Interviewer: The target is a hydrogenase maturation protease from Nostocales: MSNVVAIGYGNDLRSDDGIGQRVAHALDFNNVKSLAVHQLTPELADTLASADLAIFIDACVASESTEVQVKPLSPEFSNVIAGHTADPRSLLALTQALYGYCPPAWWVIVPGENFAIGDRLSEFAETGVAIALEKITQIINQDYR

The starting minibinder is: GKRVRFDKDEKERKLKLTIEENPKVDNTEEQRRALAAFIAKQFAALGYEVEAELRDADGRPARKPLRMSLDPNGVIRARTYQ

Structure prediction before any mutation:
């Protein structure tokens, strides 16, 4: 059974920006280590270097997309590296550079519509959380393509 | 692996980063220095007092440690000790 790391990230004090953390908290699989974090930080590279598969869960604004997206990720250094590791591609690139390995990875992006200060998800975001959990289950079971 | 260590102290807001040369990983000392600085900057911006140390493949210090933190004006400051 593969060792999976799921990282849900976002500011859970900003309403729908807490989607990633909510999904991470809801994952309950024996082979999945789930982490709910405010933001992606460099020490997560150590965790990623030990994983066979990584799943990153993030929110986006609904004006960009109204559907839950599942995208394959590749390591990529970008100009964003000079500022922070907010992009999971940059974190994967750091992992590769430090450890000589990074896992295959998926990016699960869930649309939200309310990002005001608050600790509750909108009904729209709650629907997205449910869909994300279903898609992540498919990924973990190797059924997603 | 063990050749890269992140030793965080959440109570004291300190990070000690150690990067040892790994013959199995294709990076140069200059690249390891850049990675250490990048990591230190990220943690310093989060309010950590950071010490980053490069070591050779035998575990010996290869460079003076890099120290980074926020100053009172919110600017990241870096120092190198001998």
């Amino acid at each position: 059974m593969s060792n999976v790391v799921a990282i849900g990230y976002g500011n859970d004090l900003r309403s729908d920006d807490g989607i990633g953390q909510r999904v991470a908290h809801a994952l309950d699989f024996n082979n999945v280590k789930s982490l709910a974090v405010h933001q992606l930080t460099p020490e997560l590279a150590d965790t990623l270097a030990s994983a066979d598969l990584a799943i990153f869960i993030d929110a986006c604004v609904a004006s960009e997309s109204t559907e839950v997206q599942v995208k394959p990720l590749s390591p990529e250094f970008s100009n964003v590296i000079a500022g922070h590791t907010a992009d999971p591609r940059s974190l994967l690139a750091l992992t590769q550079a430090l450890y000589g390995y990074c896992p295959p990875a998926w990016w699960v992006i869930v649309p939200g519509e309310n990002f005001a200060i608050g600790d509750r998800l909108s009904e729209f975001a709650e629907t997205g959380v449910a869909i994300a959990l279903e898609k992540i289950t498919q990924i973990i079971n190797q059924d997603y393509r | 692996g063990k050749r890269v260590r992140f030793d965080k102290d959440e109570k004291e807001r300190k990070l000690k980063l150690t990067i040892e040369e790994n013959p199995k990983v294709d990076n140069t000392e200059e690249q390891r220095r850049a990675l250490a600085a990048f990591i230190a900057k990220q943690f310093a911006a989060l309010g950590y007092e950071v010490e980053a140390e490069l070591r050779d493949a035998d575990g010996r210090p290869a460079r003076k440690p890099l120290r980074m933190s926020l100053d009172p004006n919110g600017v990241i400051r870096a120092r190198t000790y001998q």

Designer: Every structure and outcome here is a computed prediction, with no experiment to confirm it.

Interviewer: What does F6Y+F38K do to the binder in the first round?

Designer: Predicted affinity decreases sharply. F6, on the first strand, lies against target P42 and E43, while F38, on the first helix, meets target T85 and L94. The variant has no reliable placement. A charge beside that leucine may be costly, but the two mutations can't be separated.

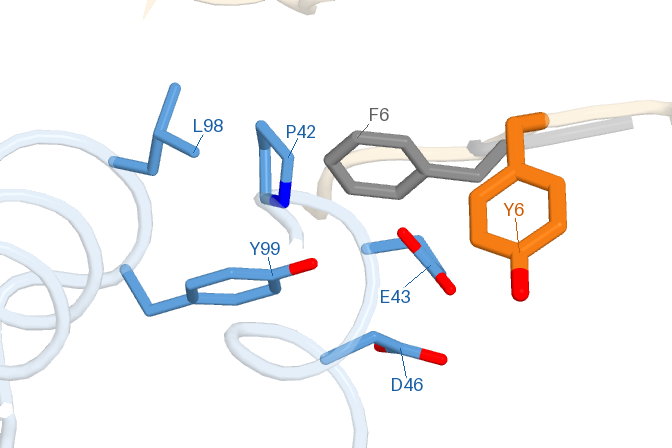
F6Y is overlaid on the earlier pose near target P42, E43 and Y99, with the old side chain gray, the new one orange and target residues blue. In every panel, a dashed line is a polar contact in that particular model; the discussion ignores those that don't recur across predictions.

Interviewer: And L35M alone?

Designer: It ranks far lower than the start. Helix residue L35 nestles against target A97 and L98, and with methionine the docking becomes uncertain. In this pose, branched leucine may fit better than a longer, flexible chain.

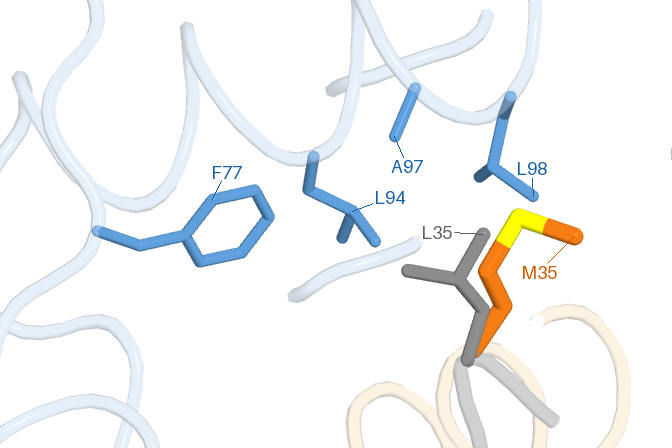
L35M is laid onto the earlier pose beside target A97 and L98.

Interviewer: How about F6R+V25H?

Designer: The modelled interface deteriorates badly, leaving no dependable pose. F6 covers target P42 and E43, and loop residue V25 touches target Y99 and G100. Both replacements are more polar, which plausibly spoils that packing.

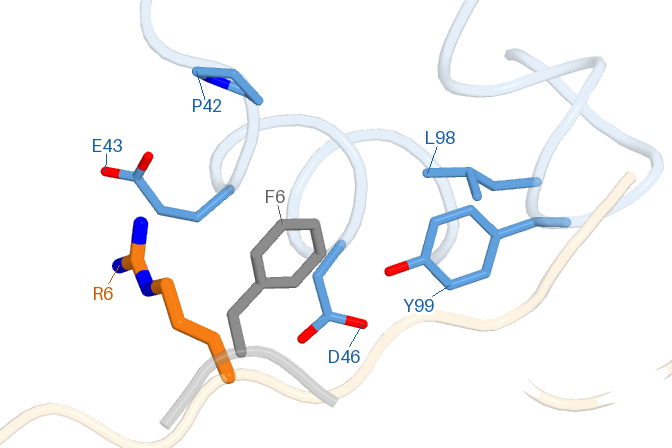
F6R appears on the earlier pose near target P42 and E43.

Interviewer: What happens with I39F?

Designer: Predicted affinity decreases greatly. From the helix, I39 reaches target P42, L94 and L98, a nonpolar cluster. The variant can't be placed with confidence; a rigid ring is probably too large for the space.

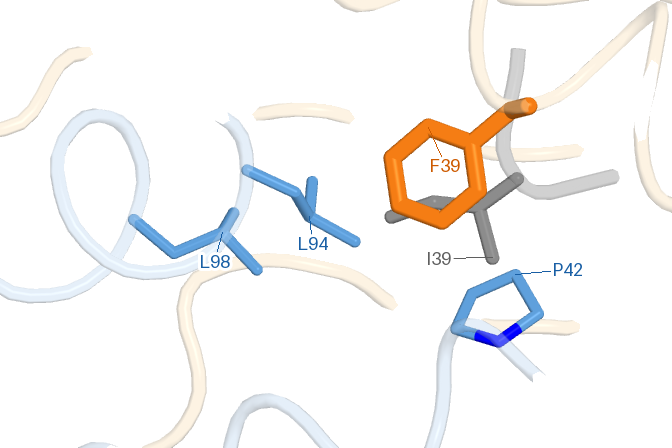
I39F is shown among target P42, L94 and L98.

Interviewer: And G1I, at the binder's N-terminus?

Designer: It ranks much lower, with no trustworthy pose. G1 only grazes target D46 and Y99, so the contacts don't explain the drop.

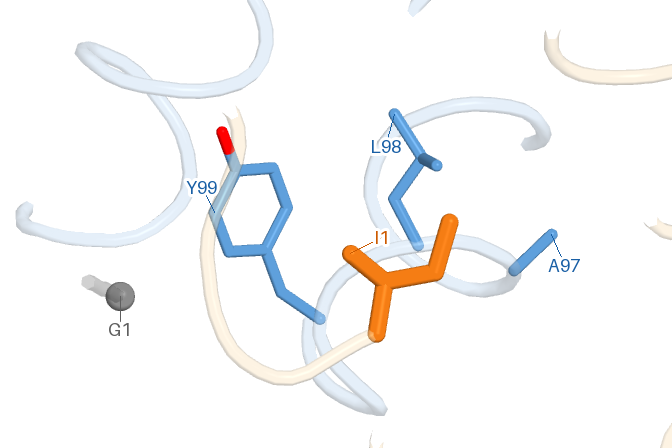
G1I is superimposed on the earlier pose near target A97, L98 and Y99.

Interviewer: How does N27W+Q42T fare?

Designer: The modelled interface deteriorates severely. Loop residue N27 hydrogen-bonds to the backbone of target A97. On the helix, Q42 does the same with target G83 and leans on target P42 and H84. The variant's placement is uncertain, perhaps because bulky tryptophan and short threonine can't reproduce the amides' geometry.

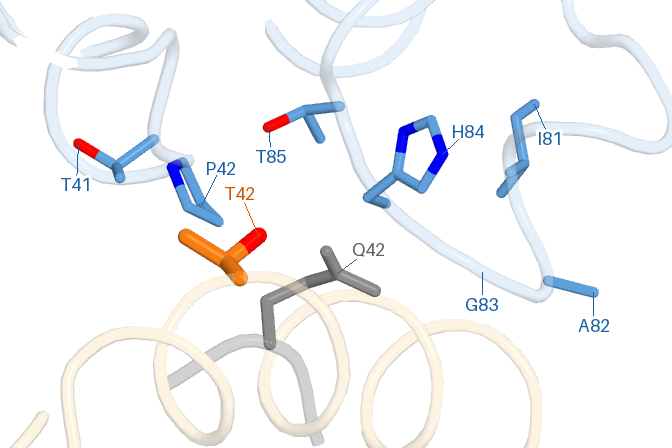
Q42T is drawn on the earlier pose with target P42, G83 and H84.

Interviewer: What about L35M+L46H?

Designer: The ranking is essentially unchanged, so the start remains the current lead. Helix residue L46 only brushes target Q39 and T41, whereas H46 sits against target T41 and P42 and hydrogen-bonds to target T85. M35 keeps just a faint touch on target A97.

The binder also shifts. F6 leaves target P42 and takes over target L98 and Y99 from V4, and binder K8 gains a salt bridge to target D46. Since L35M alone ranks far lower, histidine appears to compensate, possibly by supporting this different pose.

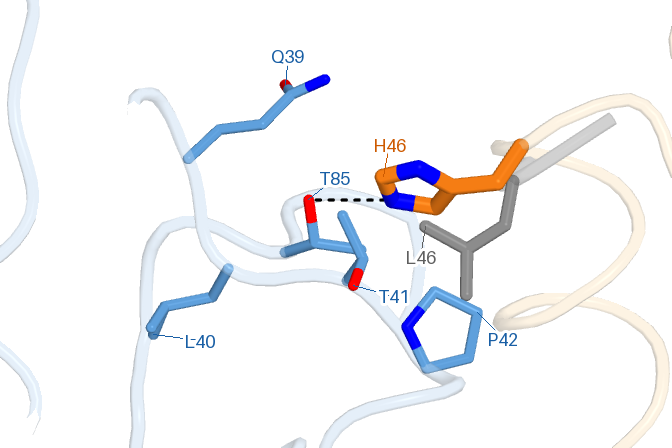
L46H is shown near target T41, P42 and T85, with the old binder laid onto the new pose.

Interviewer: What comes of F6P+I19L?

Designer: Predicted affinity decreases steeply, and no clear pose emerges. Proline removes the ring covering target P42 and E43 and lacks the backbone NH that strands use for pairing. I19, on the second strand, contacts target L98, so its replacement could also contribute.

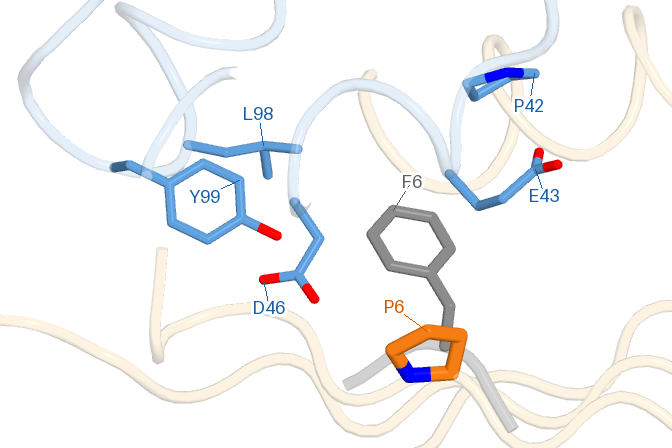
F6P is overlaid on the earlier pose beside target P42, E43 and L98.

Interviewer: And K41W+F43H, both on the helix?

Designer: That pair ranks far lower and has no reliable docking. K41 makes no lasting target contact, but F43 rests on target P42 and E43. Smaller, more polar histidine may cover the proline poorly, though the tryptophan could share the blame.

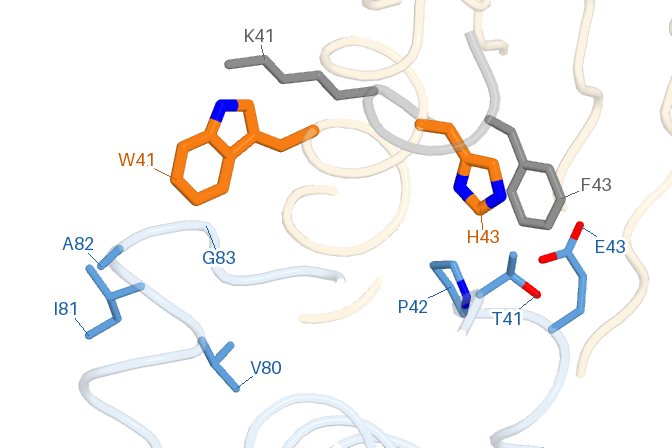
K41W+F43H is shown with target P42, E43 and I81.

Interviewer: What does N27Q do?

Designer: The modelled interface deteriorates markedly. Glutamine keeps the hydrogen bond to the backbone of target A97, while V25 loses target G100 and Q42 picks up target I81. The extra methylene may displace the loop, but these small changes hardly account for so large a loss.

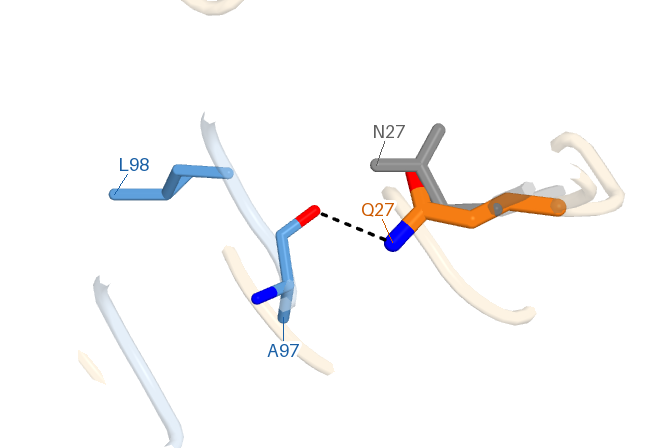
N27Q appears beside target A97 and L98.

Interviewer: How about F6W+F43Y?

Designer: Predicted affinity increases, and this becomes the current lead. Both phenylalanines lay against target P42 and E43. W6 keeps those contacts, extends to target D46 and L98, and hydrogen-bonds to target Y99. Y43 stays on target P42 and hydrogen-bonds to the backbone of target E43. Each ring adds a donor while remaining aromatic, which seems to suit this partly polar surface, though the round can't divide the credit.

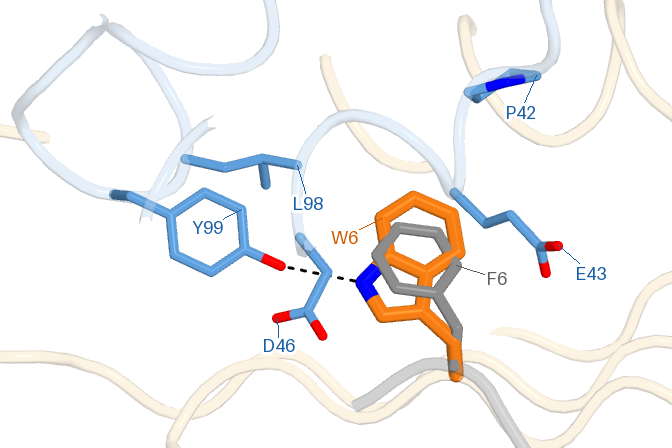
F6W is shown with target P42, E43, D46, L98 and Y99.

Interviewer: On that lead, what does K2Q+V4T give?

Designer: It ranks lower. Loop residue K2 forms a salt bridge with target D46, whereas Q2 has no stable partner. On the first strand, V4 touches target Y99, and T4 touches both that and target L98. The lost charge pair or a hydroxyl on a nonpolar patch could be responsible.

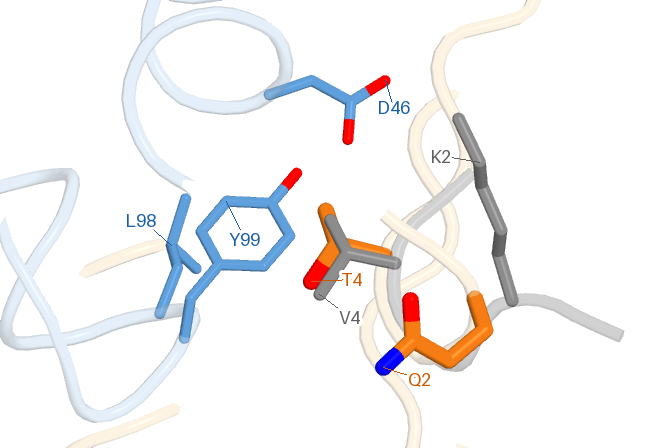
K2Q+V4T is drawn near target D46, L98 and Y99.

Interviewer: And V4K+I19L?

Designer: There is a large decrease in predicted affinity. K4 gives up valine's contact with target Y99, while L19 still meets target L98. W6 switches its hydrogen bond from target Y99 to D46, K2 loses its salt bridge, and N27 loses its backbone bond, although binder R5 now reaches target Y99. Lysine may be unsettling the strand's packing.

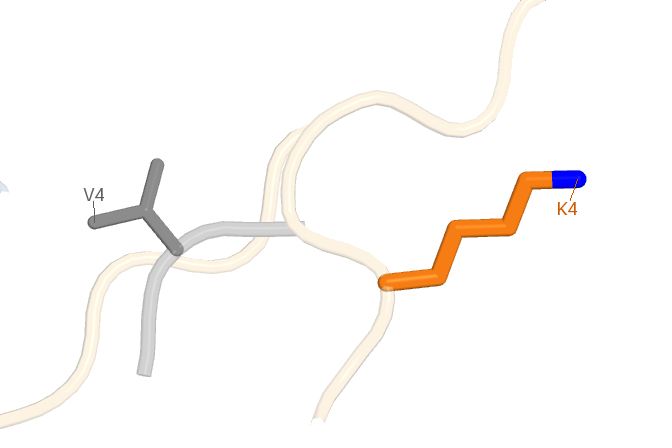
V4K is shown with the old binder laid onto the new pose and no target residue near enough to draw.

Interviewer: What about I19L+A45V?

Designer: The modelled interface deteriorates. L19 only skims target L98, where isoleucine made fuller contact, and helix residue 45 loses its slight touch on target A82. Isoleucine's branching may fit better, but I19L is never seen alone.

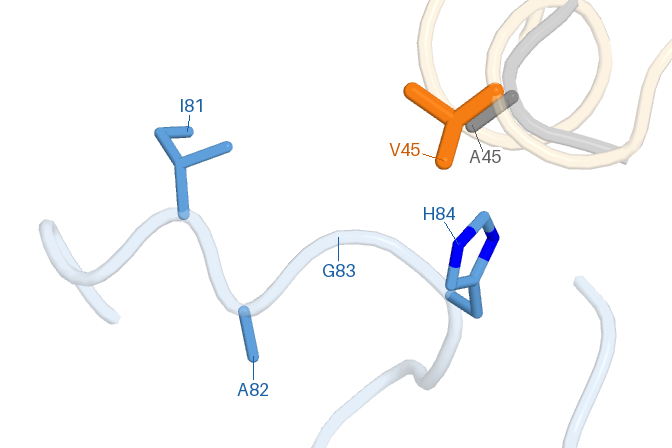
A45V appears near target I81, A82 and G83.

Interviewer: How does K8N fare?

Designer: It ranks higher and is carried forward with W6 and Y43 as the current lead. On the first strand, K8 lay against target E43 and formed a salt bridge with it; N8 makes a hydrogen bond instead. F38 gains target F77, while K2 loses its salt bridge and W6 loses target L98. A shorter side chain may cost less to hold still, though the contacts offer no clear explanation.

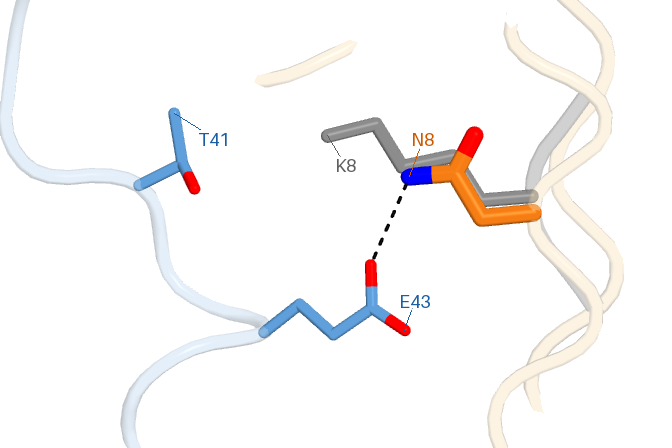
K8N is shown beside target T41 and E43.

Interviewer: What follows from F38M+L46I?

Designer: Predicted affinity holds about level, and the current lead stays. M38 meets target F77 as phenylalanine did, I46 remains marginal beside target Q39, and K2 regains its salt bridge to target D46. Both sites seem to tolerate these nonpolar swaps.

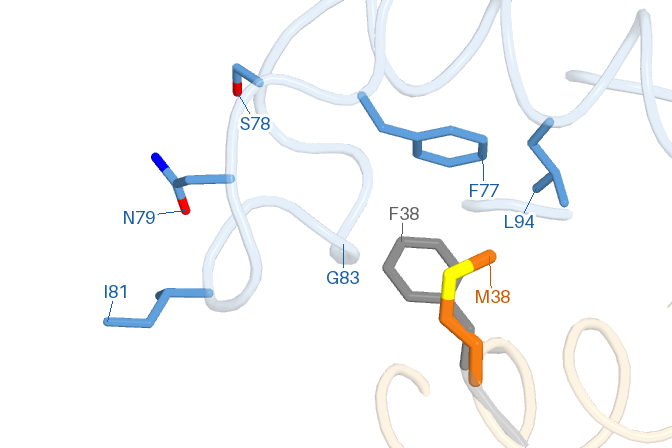
F38M is drawn with target F77, I81 and L94.

Interviewer: And Y43W?

Designer: The modelled interface deteriorates drastically, with no convincing placement. Y43 combines contact on target P42 with a bond to the backbone of target E43. Tryptophan is wider and carries its donor elsewhere, so it probably can't do both.

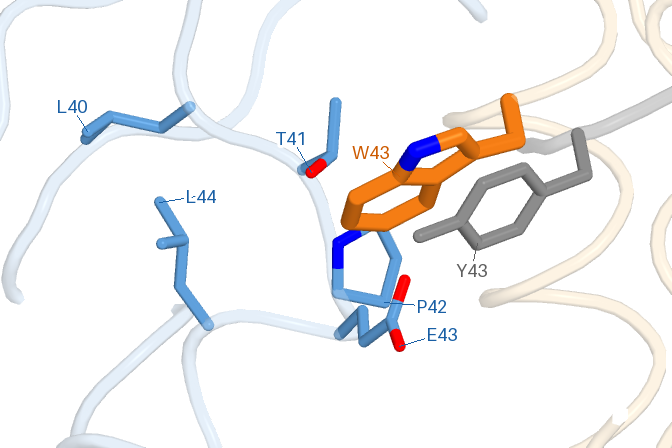
Y43W is laid onto the earlier pose near target P42 and E43.

Interviewer: What does Q42R+Y43F do?

Designer: It ranks far lower. Both positions still contact target P42, but without the hydroxyl, the bond to the backbone of target E43 disappears. That suggests the hydroxyl matters, although arginine's bulk and charge may also hurt.

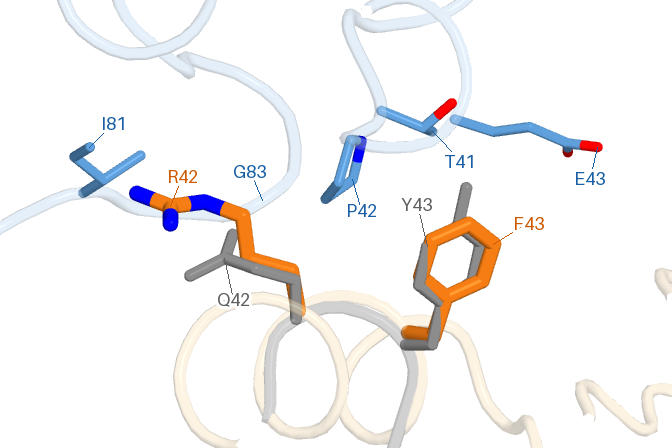
Q42R+Y43F is shown with target P42, E43 and G83.

Interviewer: How about V4M+N27H?

Designer: Predicted affinity decreases heavily, and the docking is uncertain. In the current lead, V4 lies against target L98 and Y99, and N27 bonds to the backbone of target A97. Either larger replacement might crowd that patch.

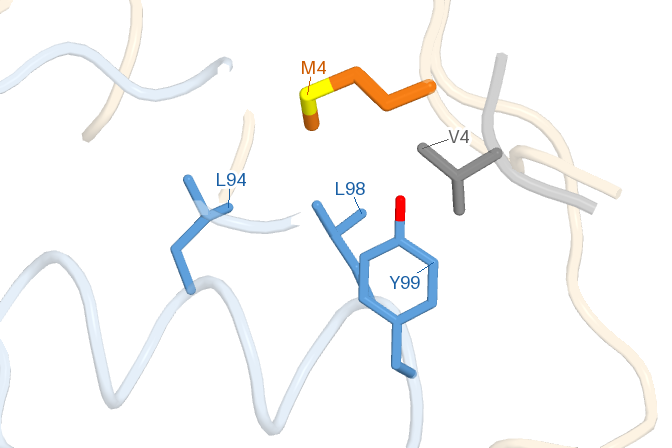
V4M appears near target L94, L98 and Y99.

Interviewer: Which design ranks highest overall?

Designer: The one carrying F6W+K8N+F43Y, which ranks above the start and has a confidently predicted interface: GKRVRWDNDEKERKLKLTIEENPKVDNTEEQRRALAAFIAKQYAALGYEVEAELRDADGRPARKPLRMSLDPNGVIRARTYQ

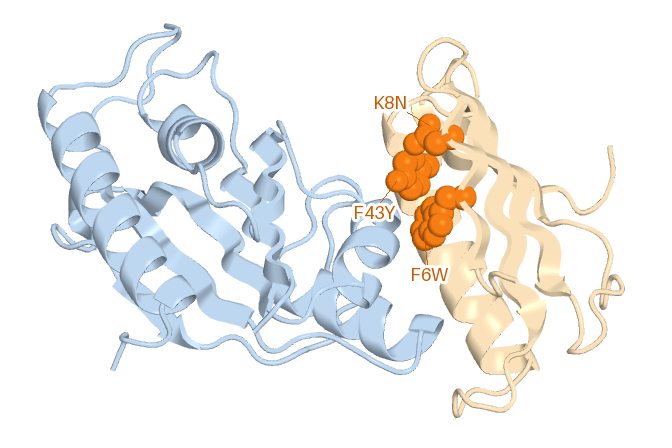
The whole final complex is shown with the target pale blue, the binder pale orange and side chains that differ from the start as orange spheres.

Interviewer: So what does this target want from a binder?

Designer: The predictions favor branched nonpolar side chains around target L94, A97, L98 and Y99, supplied by binder V4, I19, V25, L35 and I39, with N27 bonding to the target backbone. Around target P42 and E43, they favor aromatic rings that also hydrogen-bond, W6 and Y43 together, alongside the short amide N8, with Q42 retained against the proline. Binder position 38 appears to accept phenylalanine or methionine against target F77.

They disfavor phenylalanine at binder position 39, tryptophan at 43, glutamine at 27, isoleucine at 1, and methionine at 35 on its own. Charges at 4, 6 or 38 and proline at 6 also look best avoided, though that evidence comes only from paired mutations.